The target is a transglycosylase SLT domain-containing protein from an Acidobacteriota bacterium.

Target sequence (residues named without a prefix): MEAGVKYLSWLIEQFPNDLSKVLAAYNAGENAVWRYNGIPPYRETRDYVRRIFGTLGLTTAKLAGL

Starting antibody Fv (H: heavy, L: light, each numbered sequentially): VH: QVQLQESGPGLVKPSETLSLTCTVSGGSSSFSKAYWGWIRQPPGKGLEWIGSINNIGRTHYNPSLKSRVTISVDTSKNQFSLKMNSMTAADTAVYYCARNDRHRIRGSPRGYVQALGYWGQGTLVTVSS VL: QSALTQPPSVSGAPGQRVAISCTGSSANIDDDRYFHWYQQLPRTAPKLLIYGGSERPSGVPDRFSGSQSGTSASLVITGLQPEDEADYFCQSFHDSTGVFVFGTGTKVTVL

The two are predicted to dock like this:
Amino acid sequence: MEAGVKYLSWLIEQFPNDLSKVLAAYNAGENAVWRYNGIPPYRETRDYVRRIFGTLGLTTAKLAGL
Amino acid sequence: QVQLQESGPGLVKPSETLSLTCTVSGGSSSFSKAYWGWIRQPPGKGLEWIGSINNIGRTHYNPSLKSRVTISVDTSKNQFSLKMNSMTAADTAVYYCARNDRHRIRGSPRGYVQALGYWGQGTLVTVSS
Amino acid sequence: QSALTQPPSVSGAPGQRVAISCTGSSANIDDDRYFHWYQQLPRTAPKLLIYGGSERPSGVPDRFSGSQSGTSASLVITGLQPEDEADYFCQSFHDSTGVFVFGTGTKVTVL
């Protein structure tokens, strides 16, 4: 729990107010999210973010930016 | 302005452990936004990246050195450290600390790349009996 | 961990153009990579000269230019000046592993 929670907290500091970037970075790493300034064009990462947003009931508008 | 300064012994005996510290100054939030790296350069030779660490202790290592290198961070002192075990004469080098910082690119994608934008002055470590 | 290959040295007279190649191995083809360049003046720490293949940090003269294609990069110095005599290193960063790889280095001599 410590390592994953610390990393997630750190990612939130790197990408304030941007849950899709935080989730993308947790899956693909922060370097890729920085490089693309957004969700990288990786199928696994896009699916991961969509799955979490779906679980949380978040809007389609956020998912459309994927 | 971010400044980095290496400190530690200039002489290490063969088979002993090198211990270096990099002290970071010149910014209240600089430590949490970047990765911090160690690079070395044998005299008259090229640069070799050793590894990097962020403020929560997440590390990346040069695969060829990983087995004998440990990088650590002390955020209360704005310091990060290098330990390298089993030193030999081949490890004689100038050791640099540096900040891996984000740099905006104009091309596509319009994102950021990571490069070593801030370097310490380096410290010579000699491995000799 | 393979270094990026650079020529050991290049030279030119003041005012001339020199080019430095940087060639990567094809061993890590999964990463889109950008190449960076560092200038190391005698007895000093390296300084970031070019990043992202072609971008210049503030304070770097426009006579320094970079380009990249595939696993290769090039640094060009036009209008060569005596203060350009230094060692030049290319470097790549691999997003997925967080690994840095430096080139073998090129000494530029101004004749």
């Amino acid at each position: 729990m410590e390592a994953g929670v610390k990393y997630l907290s750190w990612l939130i500091e790197q990408f304030p107010n941007d849950l899709s970037k935080v989730l993308a970075a947790y899956n693909a790493g922060e370097n890729a999210v920085w490089r693309y300034n957004g969700i990288p064009p990786y199928r696994e990462t896009r699916d991961y973010v969509r799955r979490i947003f779906g679980t949380l009931g978040l809007t389609t508008a956020k998912l459309a930016g994927l | 302005q971010v400044q980095l300064q290496e400190s530690g012994p200039g002489l290490v005996k063969p088979s002993e452990t090198l211990s270096l510290t990099c002290t970071v100054s010149g910014g209240s939030s600089s430590f949490s936004k970047a990765y911090w790296g160690w690079i070395r350069q044998p005299p008259g030779k090229g640069l070799e990246w050793i590894g990097s660490i962020n403020n929560i202790g997440r590390t990346h290592y040069n695969p060829s050195l990983k087995s004998r290198v440990t990088i650590s961070v002390d955020t209360s002192k704005n310091q990060f450290s290098l330990k390298m075990n089993s030193m030999t004469a081949a490890d004689t080098a100038v050791y640099y600390c540096a900040r891996n910082d984000r740099h905006r690119i104009r091309g596509s994608p319009r994102g950021y790349v990571q490069a070593l934008g801030y370097w310490g002055q380096g410290t010579l470590v000699t491995v000799s009996s | 961990q393979s270094a990026l290959t650079q020529p050991p040295s290049v030279s030119g007279a003041p005012g001339q153009r020199v080019a430095i190649s940087c060639t990567g191995s094809s061993a890590n083809i999964d990463d889109d990579r950008y190449f960076h360049w560092y200038q190391q003046l005698p007895r000093t720490a390296p300084k970031l000269l070019i990043y992202g293949g072609s971008e210049r940090p503030s304070g770097v003269p426009d006579r320094f230019s970079g380009s990249q294609s595939g696993t290769s990069a090039s640094l060009v110095i036009t209008g060569l000046q005596p203060e350009d005599e230094a060692d030049y290193f290319c470097q790549s960063f691999h997003d997925s592993t967080g690994v840095f790889v430096f080139g073998t280095g090129t000494k530029v001599t101004v004749l």

All structures and effects described here are computed predictions rather than measurements, and real binding may differ.

## Round 1

Problem: Does H:A115T/H:G117E/L:I29V/L:P57L make the antibody less effective at binding?

Solution: No, it is predicted to be more effective, and this becomes the parent sequence. None of these residues, in CDR-H3, CDR-L1 and CDR-L2, steadily touches the target before or after, so the benefit is presumably indirect. H:R58 gains a hydrogen bond to Y7, and L:D95 shifts its packing from N31 to R35. Meanwhile, H:I56 loses a backbone hydrogen bond to K6 and H:Q114 leaves W34. No single change can be credited.

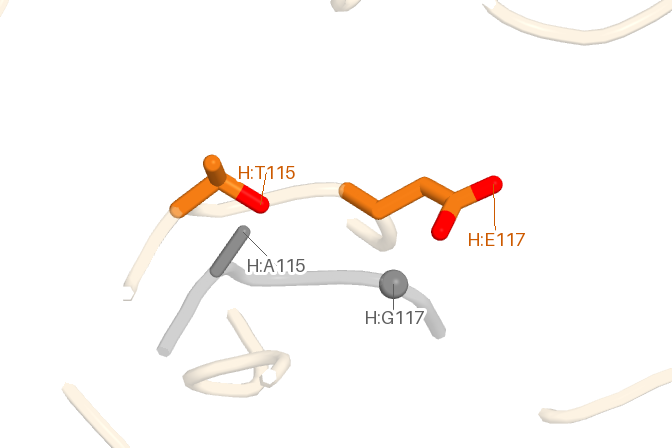
H:A115T/H:G117E, with old side chains gray and new ones orange; target residues, blue in close-ups, are too distant to appear here. Throughout, dashed lines are the polar contacts of just the one model drawn; only those that persist from model to model count as bonds in the text.

## Round 2

Problem: Characterise the effect of L:R33D on binding.

Solution: Neutral: predicted binding is about the same, and the parent sequence stays. The CDR-L1 arginine has no lasting target contact, whereas aspartate forms a salt bridge with R35. The attraction may only just repay the cost of drawing both charges out of water.

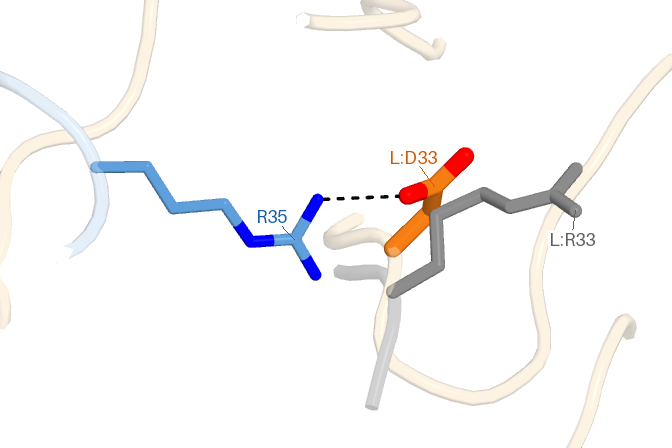
L:R33D beside target R35.

## Round 3

Problem: True or false: H:G111D/H:Q114H/L:Y34W/L:D95E would boost affinity.

Solution: False; predicted affinity falls sharply. In the parent sequence, H:G111 skims the target from W34 to N37, H:Q114 hydrogen-bonds to N31, L:Y34 rests on R35, and L:D95 lies against A32 and R35. Every replacement is larger, so crowding is plausible, but the variant cannot be placed reliably on the target.

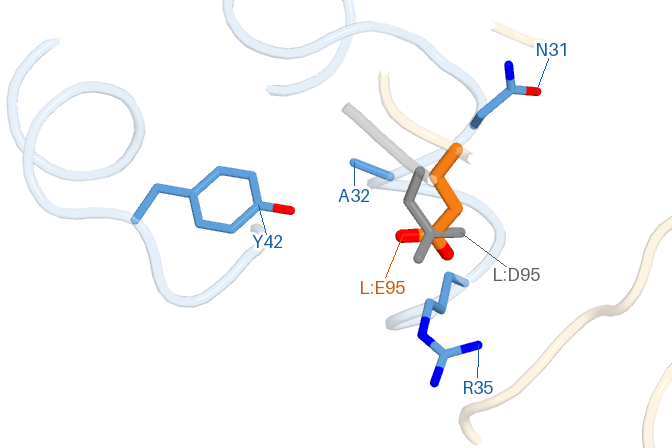
L:D95E with target N31, A32, R35 and Y42.

## Round 4

Problem: Rate L:G98W as positive, negative or null for affinity.

Solution: Strongly negative, by prediction. This CDR-L3 glycine only brushes N31, and with tryptophan no trustworthy complex emerges. A light contact need not mean spare room: the site may be too tight for a large side chain, or the loop may need glycine's flexibility.

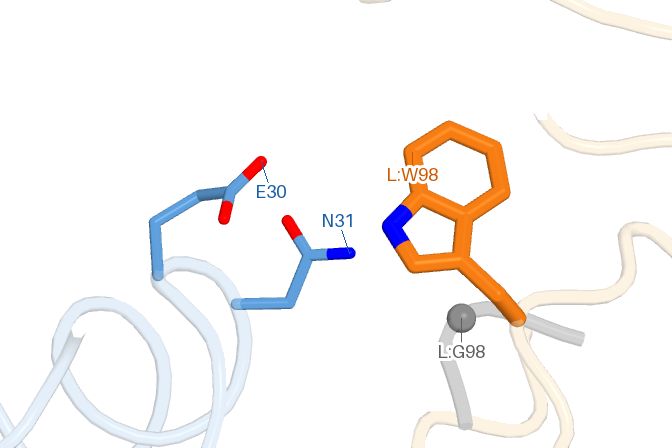
L:G98W with target E30 and N31.

## Round 5

Problem: After H:N55Y, does the antibody bind more or less avidly?

Solution: More avidly, the model suggests, and the change joins the parent sequence. The CDR-H2 asparagine hydrogen-bonds to W10, whereas tyrosine merely grazes it. These contacts do not explain the gain, though they suggest that this hydrogen bond is dispensable.

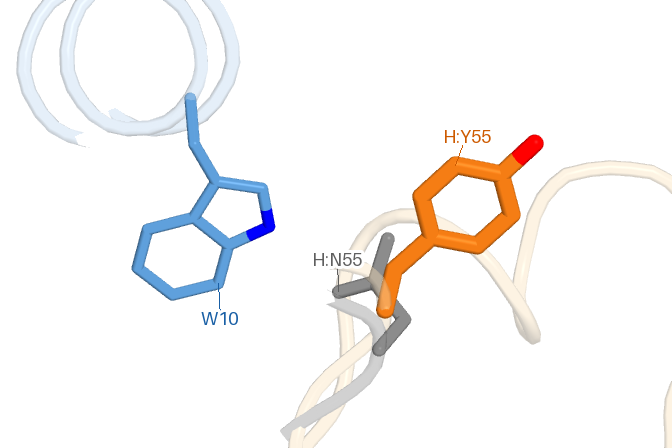
H:N55Y beside target W10.

## Round 6

Problem: Does H:R102S make the antibody less effective at binding?

Solution: Yes, far less in the prediction, so it is dropped. This CDR-H3 arginine lies against W34, and the serine variant has no dependable placement. Arginine's long chain and flat, charged tip suit an aromatic ring, which serine is probably too short to reach.

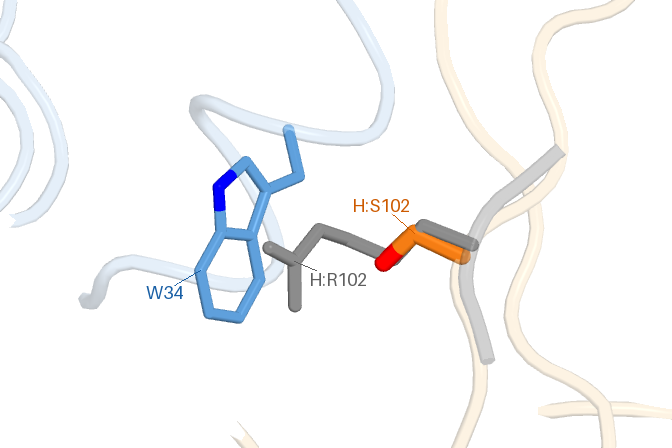
H:R102S beside target W34.

## Round 7

Problem: Characterise the effect of H:Y35F/H:I56V/H:R58K/H:P109L on binding.

Solution: Unfavourable: modelled binding suffers greatly. Lacking the hydroxyl, H:F35 in CDR-H1 loses the hydrogen bond to E30, and it also parts from W34. In CDR-H2, the shorter H:V56 keeps K6 and W10 but loses Y7, while H:K58 preserves the E30 salt bridge and adds a hydrogen bond to Y7. In CDR-H3, H:L109 gives up proline's hold on R35 and scarcely reaches Y36. The losses apparently outweigh the gains.

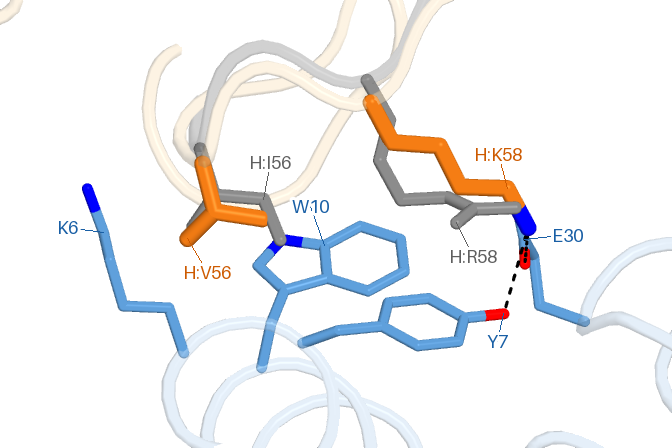
H:R58K/H:I56V with target K6, Y7, W10 and E30.

## Round 8

Problem: True or false: H:Y35F/H:I105N/H:P109R/H:G111P would boost affinity.

Solution: False; computed affinity drops steeply, and the binding position becomes uncertain. The H:Y35 hydroxyl that bonds to E30 is again removed, while the other changes alter CDR-H3 where it passes R35. Moving a proline could reshape that loop, and a new arginine could repel R35, but these effects cannot be separated.

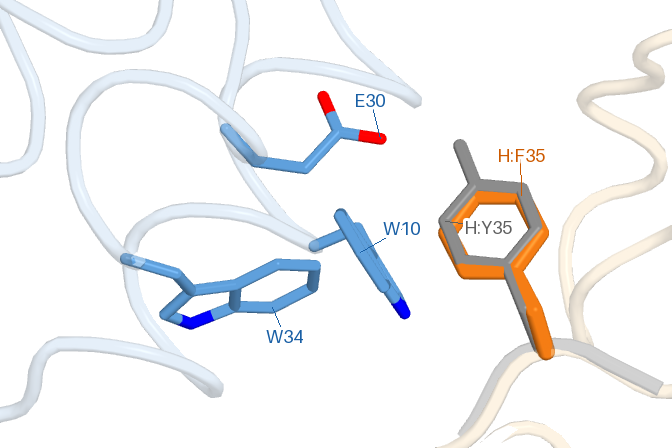
H:Y35F with target W10, E30 and W34.

## Round 9

Problem: Rate H:Y35L/H:I56N/H:R58P/H:Y112N as positive, negative or null for affinity.

Solution: Heavily negative in the model, which finds no convincing complex. In the parent sequence, H:Y35 and H:I56 meet W10, H:R58 pairs with E30, and H:Y112 holds W34 through packing and a backbone-to-backbone hydrogen bond. The changes remove aromatic rings, hydrophobic surface and a positive charge, probably weakening several parts of the interface together.

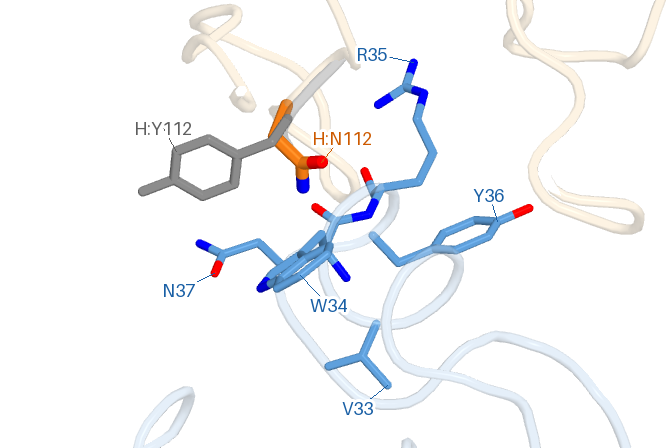
H:Y112N, overlaid on the parent sequence's pose, with target V33 through N37.

## Round 10

Problem: After H:G111A, does the antibody bind more or less avidly?

Solution: Much less avidly, according to the prediction. Alanine still skims W34, R35 and N37, but other contacts shift. H:P109 loses its packing and backbone hydrogen bond with R35, and H:Y35 leaves W34, although the H:R110 backbone gains a bond to N37. Glycine may permit a CDR-H3 shape that even a methyl group disturbs.

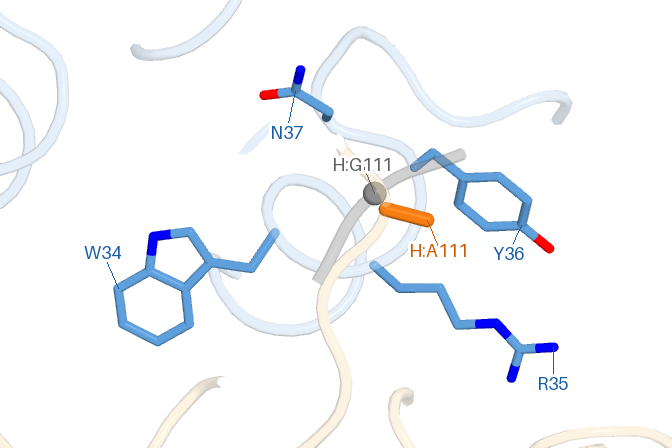
H:G111A with target W34, R35, Y36 and N37.

## Round 11

Problem: Does H:S32I/H:I56V/H:R58K/L:F93Y make the antibody less effective at binding?

Solution: Yes, it is expected to be far less effective. H:I32 retains the backbone hydrogen bond to W10, H:K58 keeps the E30 salt bridge and bonds to Y7, and L:Y93 adds a hydrogen bond to its N31 contact. The visible loss is between H:V56 and Y7, as in round 7. The contacts do not clearly account for so large a decline.

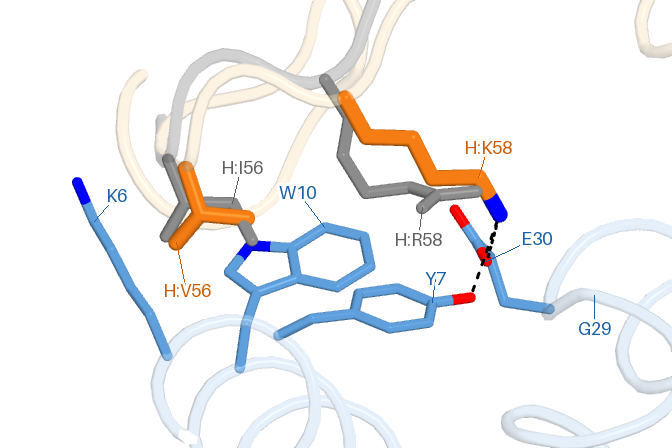
H:I56V/H:R58K with target K6, Y7, W10 and E30.

## Round 12

Problem: Characterise the effect of H:R58K/H:Y112G/H:V113F/L:D95N on binding.

Solution: Very unfavourable: predicted binding suffers, and no reliable arrangement is found. H:R58K conserves the charge facing E30, but H:Y112G removes the ring beside W34. H:V113 and L:D95 both lie against R35, where the changes add bulk and remove a negative charge. Any of these could contribute.

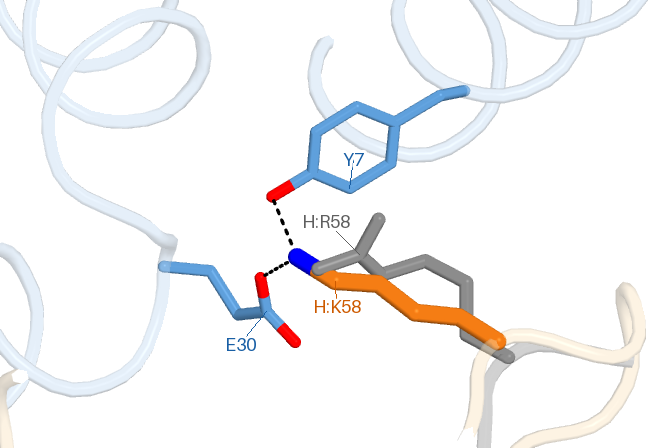
H:R58K with target Y7 and E30.

## Round 13

Problem: True or false: H:S32N/H:N54Q/L:Y34T/L:G98L would boost affinity.

Solution: False; modelled affinity is much lower. H:N32 keeps the backbone bond to W10, L:T34 still meets R35, and L:L98 now rests against N31. H:Q54 trades W10 packing for a hydrogen bond to E30. Elsewhere, hydrogen bonds form to K6, N31 and R35, but H:Y35 leaves W10 and H:P109 loses its bond to R35. Extra polar contacts may be poor compensation for uncovering W10.

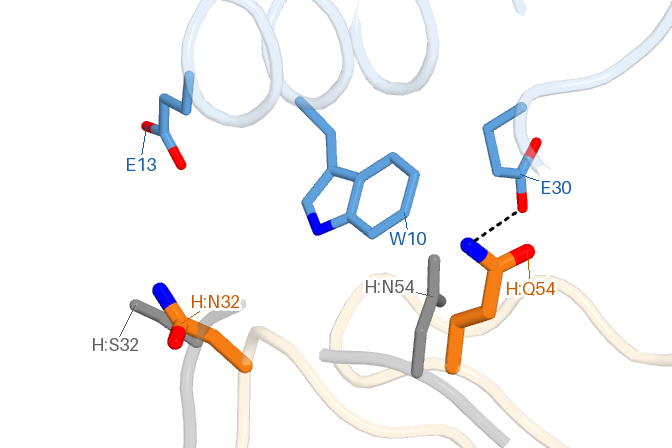
H:S32N/H:N54Q with target W10, E13 and E30.

## Round 14

Problem: Rate H:I105Q as positive, negative or null for affinity.

Solution: Negative in the prediction, though less severely than in round 13. The CDR-H3 isoleucine lightly touches R35, while glutamine has no steady partner on the target. R35 gains a backbone hydrogen bond from L:D31 and a salt bridge with L:D95, but H:P109 loses its grip on R35 and Y36. Isoleucine may help support the loop that presents this proline.

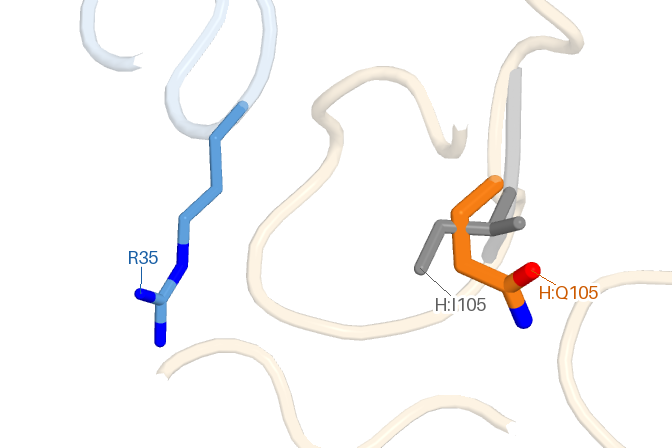
H:I105Q beside target R35.

## Round 15

Problem: After H:I56M, does the antibody bind more or less avidly?

Solution: Far less avidly, as modelled. Like valine, methionine keeps K6 and W10 but misses Y7. H:Y35 also leaves W10, and R35 loses its packing with H:P109 and its bond to the L:D32 backbone. Since both a shorter and a longer side chain miss Y7, isoleucine's particular shape probably matters beyond its hydrophobicity.

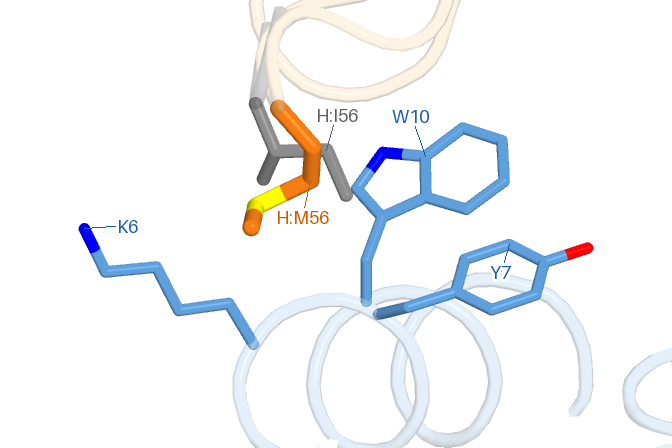
H:I56M with target K6, Y7 and W10.

## Round 16

Problem: Does H:I56L/H:P109G/L:D32S/L:F93L make the antibody less effective at binding?

Solution: Yes, predicted binding is much weaker, with no well-defined complex. The changes alter the branching that fits K6, Y7 and W10, loosen the loop beside R35 and Y36, replace an aspartate whose backbone bonds to R35, and remove the ring against N31. Their individual costs are unknown.

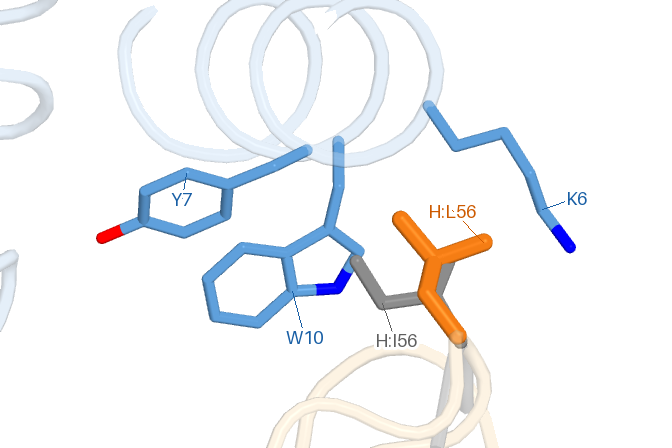
H:I56L with target K6, Y7 and W10.

## Round 17

Problem: Characterise the effect of H:K33E on binding.

Solution: Unfavourable: computed binding suffers badly, and the antibody's placement becomes doubtful. This CDR-H1 lysine makes only glancing contact with W10, E13 and Q14. Charges act at a distance, however, so glutamate may turn an attraction to E13 into repulsion.

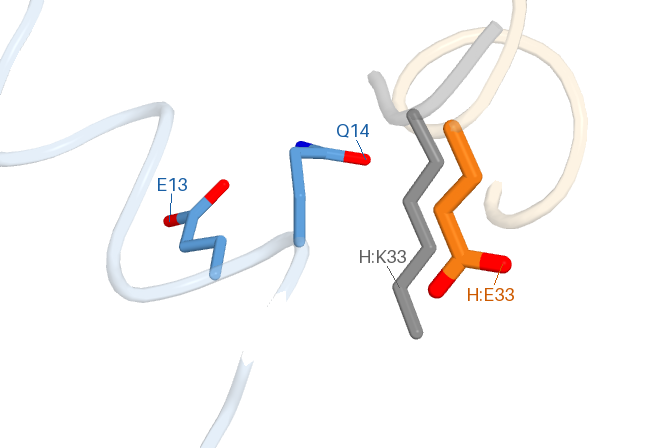
H:K33E, overlaid on the parent sequence's pose, with target E13 and Q14.

## Round 18

Problem: True or false: L:G98K would boost affinity.

Solution: False; expected affinity falls a long way. Replacing the glycine beside N31 with lysine leaves no credible bound structure. Tryptophan also fares poorly, as does leucine alongside other changes, which suggests a problem of size or backbone shape more than charge.

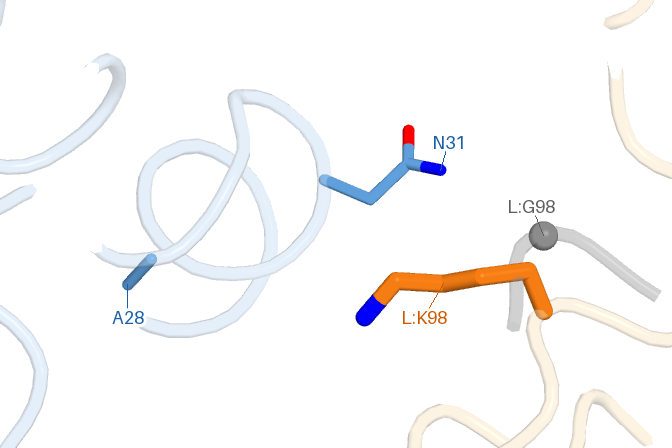
L:G98K with target A28 and N31.

## What the target wants

The best design comes from round 5 and carries H:N55Y/H:A115T/H:G117E/L:I29V/L:P57L. It is predicted to bind far better than the starting antibody, with moderate confidence in the modelled interface.

Final sequence: VH: QVQLQESGPGLVKPSETLSLTCTVSGGSSSFSKAYWGWIRQPPGKGLEWIGSINYIGRTHYNPSLKSRVTISVDTSKNQFSLKMNSMTAADTAVYYCARNDRHRIRGSPRGYVQTLEYWGQGTLVTVSS VL: QSALTQPPSVSGAPGQRVAISCTGSSANVDDDRYFHWYQQLPRTAPKLLIYGGSERLSGVPDRFSGSQSGTSASLVITGLQPEDEADYFCQSFHDSTGVFVFGTGTKVTVL

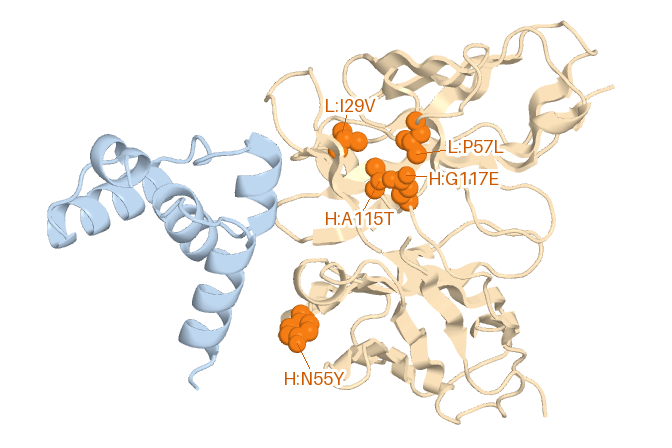
The final complex, with the target pale blue, the antibody pale orange and side chains that differ from the start as orange spheres.

The predictions favour close-fitting cover for the target's aromatic residues. Around Y7 and W10, that means branched H:I56, compact H:N54 and a backbone hydrogen bond from H:S32. H:Y35 spans W10 and W34 while offering its hydroxyl to E30, which also pairs with positively charged H:R58. W34 is further covered by long H:R102 and aromatic H:Y112.

Around R35, the favoured arrangement uses rigid H:P109, packing from H:V113, L:Y34 and L:D95, and the backbone of L:D32. N31 meets aromatic L:F93 and polar H:Q114. Outside these main contacts, where the predicted gains arise, the model prefers H:Y55 and the round 1 changes as a set.

The predictions also favour keeping the glycines H:G111 and L:G98, positive H:K33 and hydrophobic H:I105, slight as their contacts are. They argue against adding bulk at those glycines, reversing the charge near E13, shortening H:R102, reshaping H:I56, or giving up packing against the aromatic residues for extra hydrogen bonds.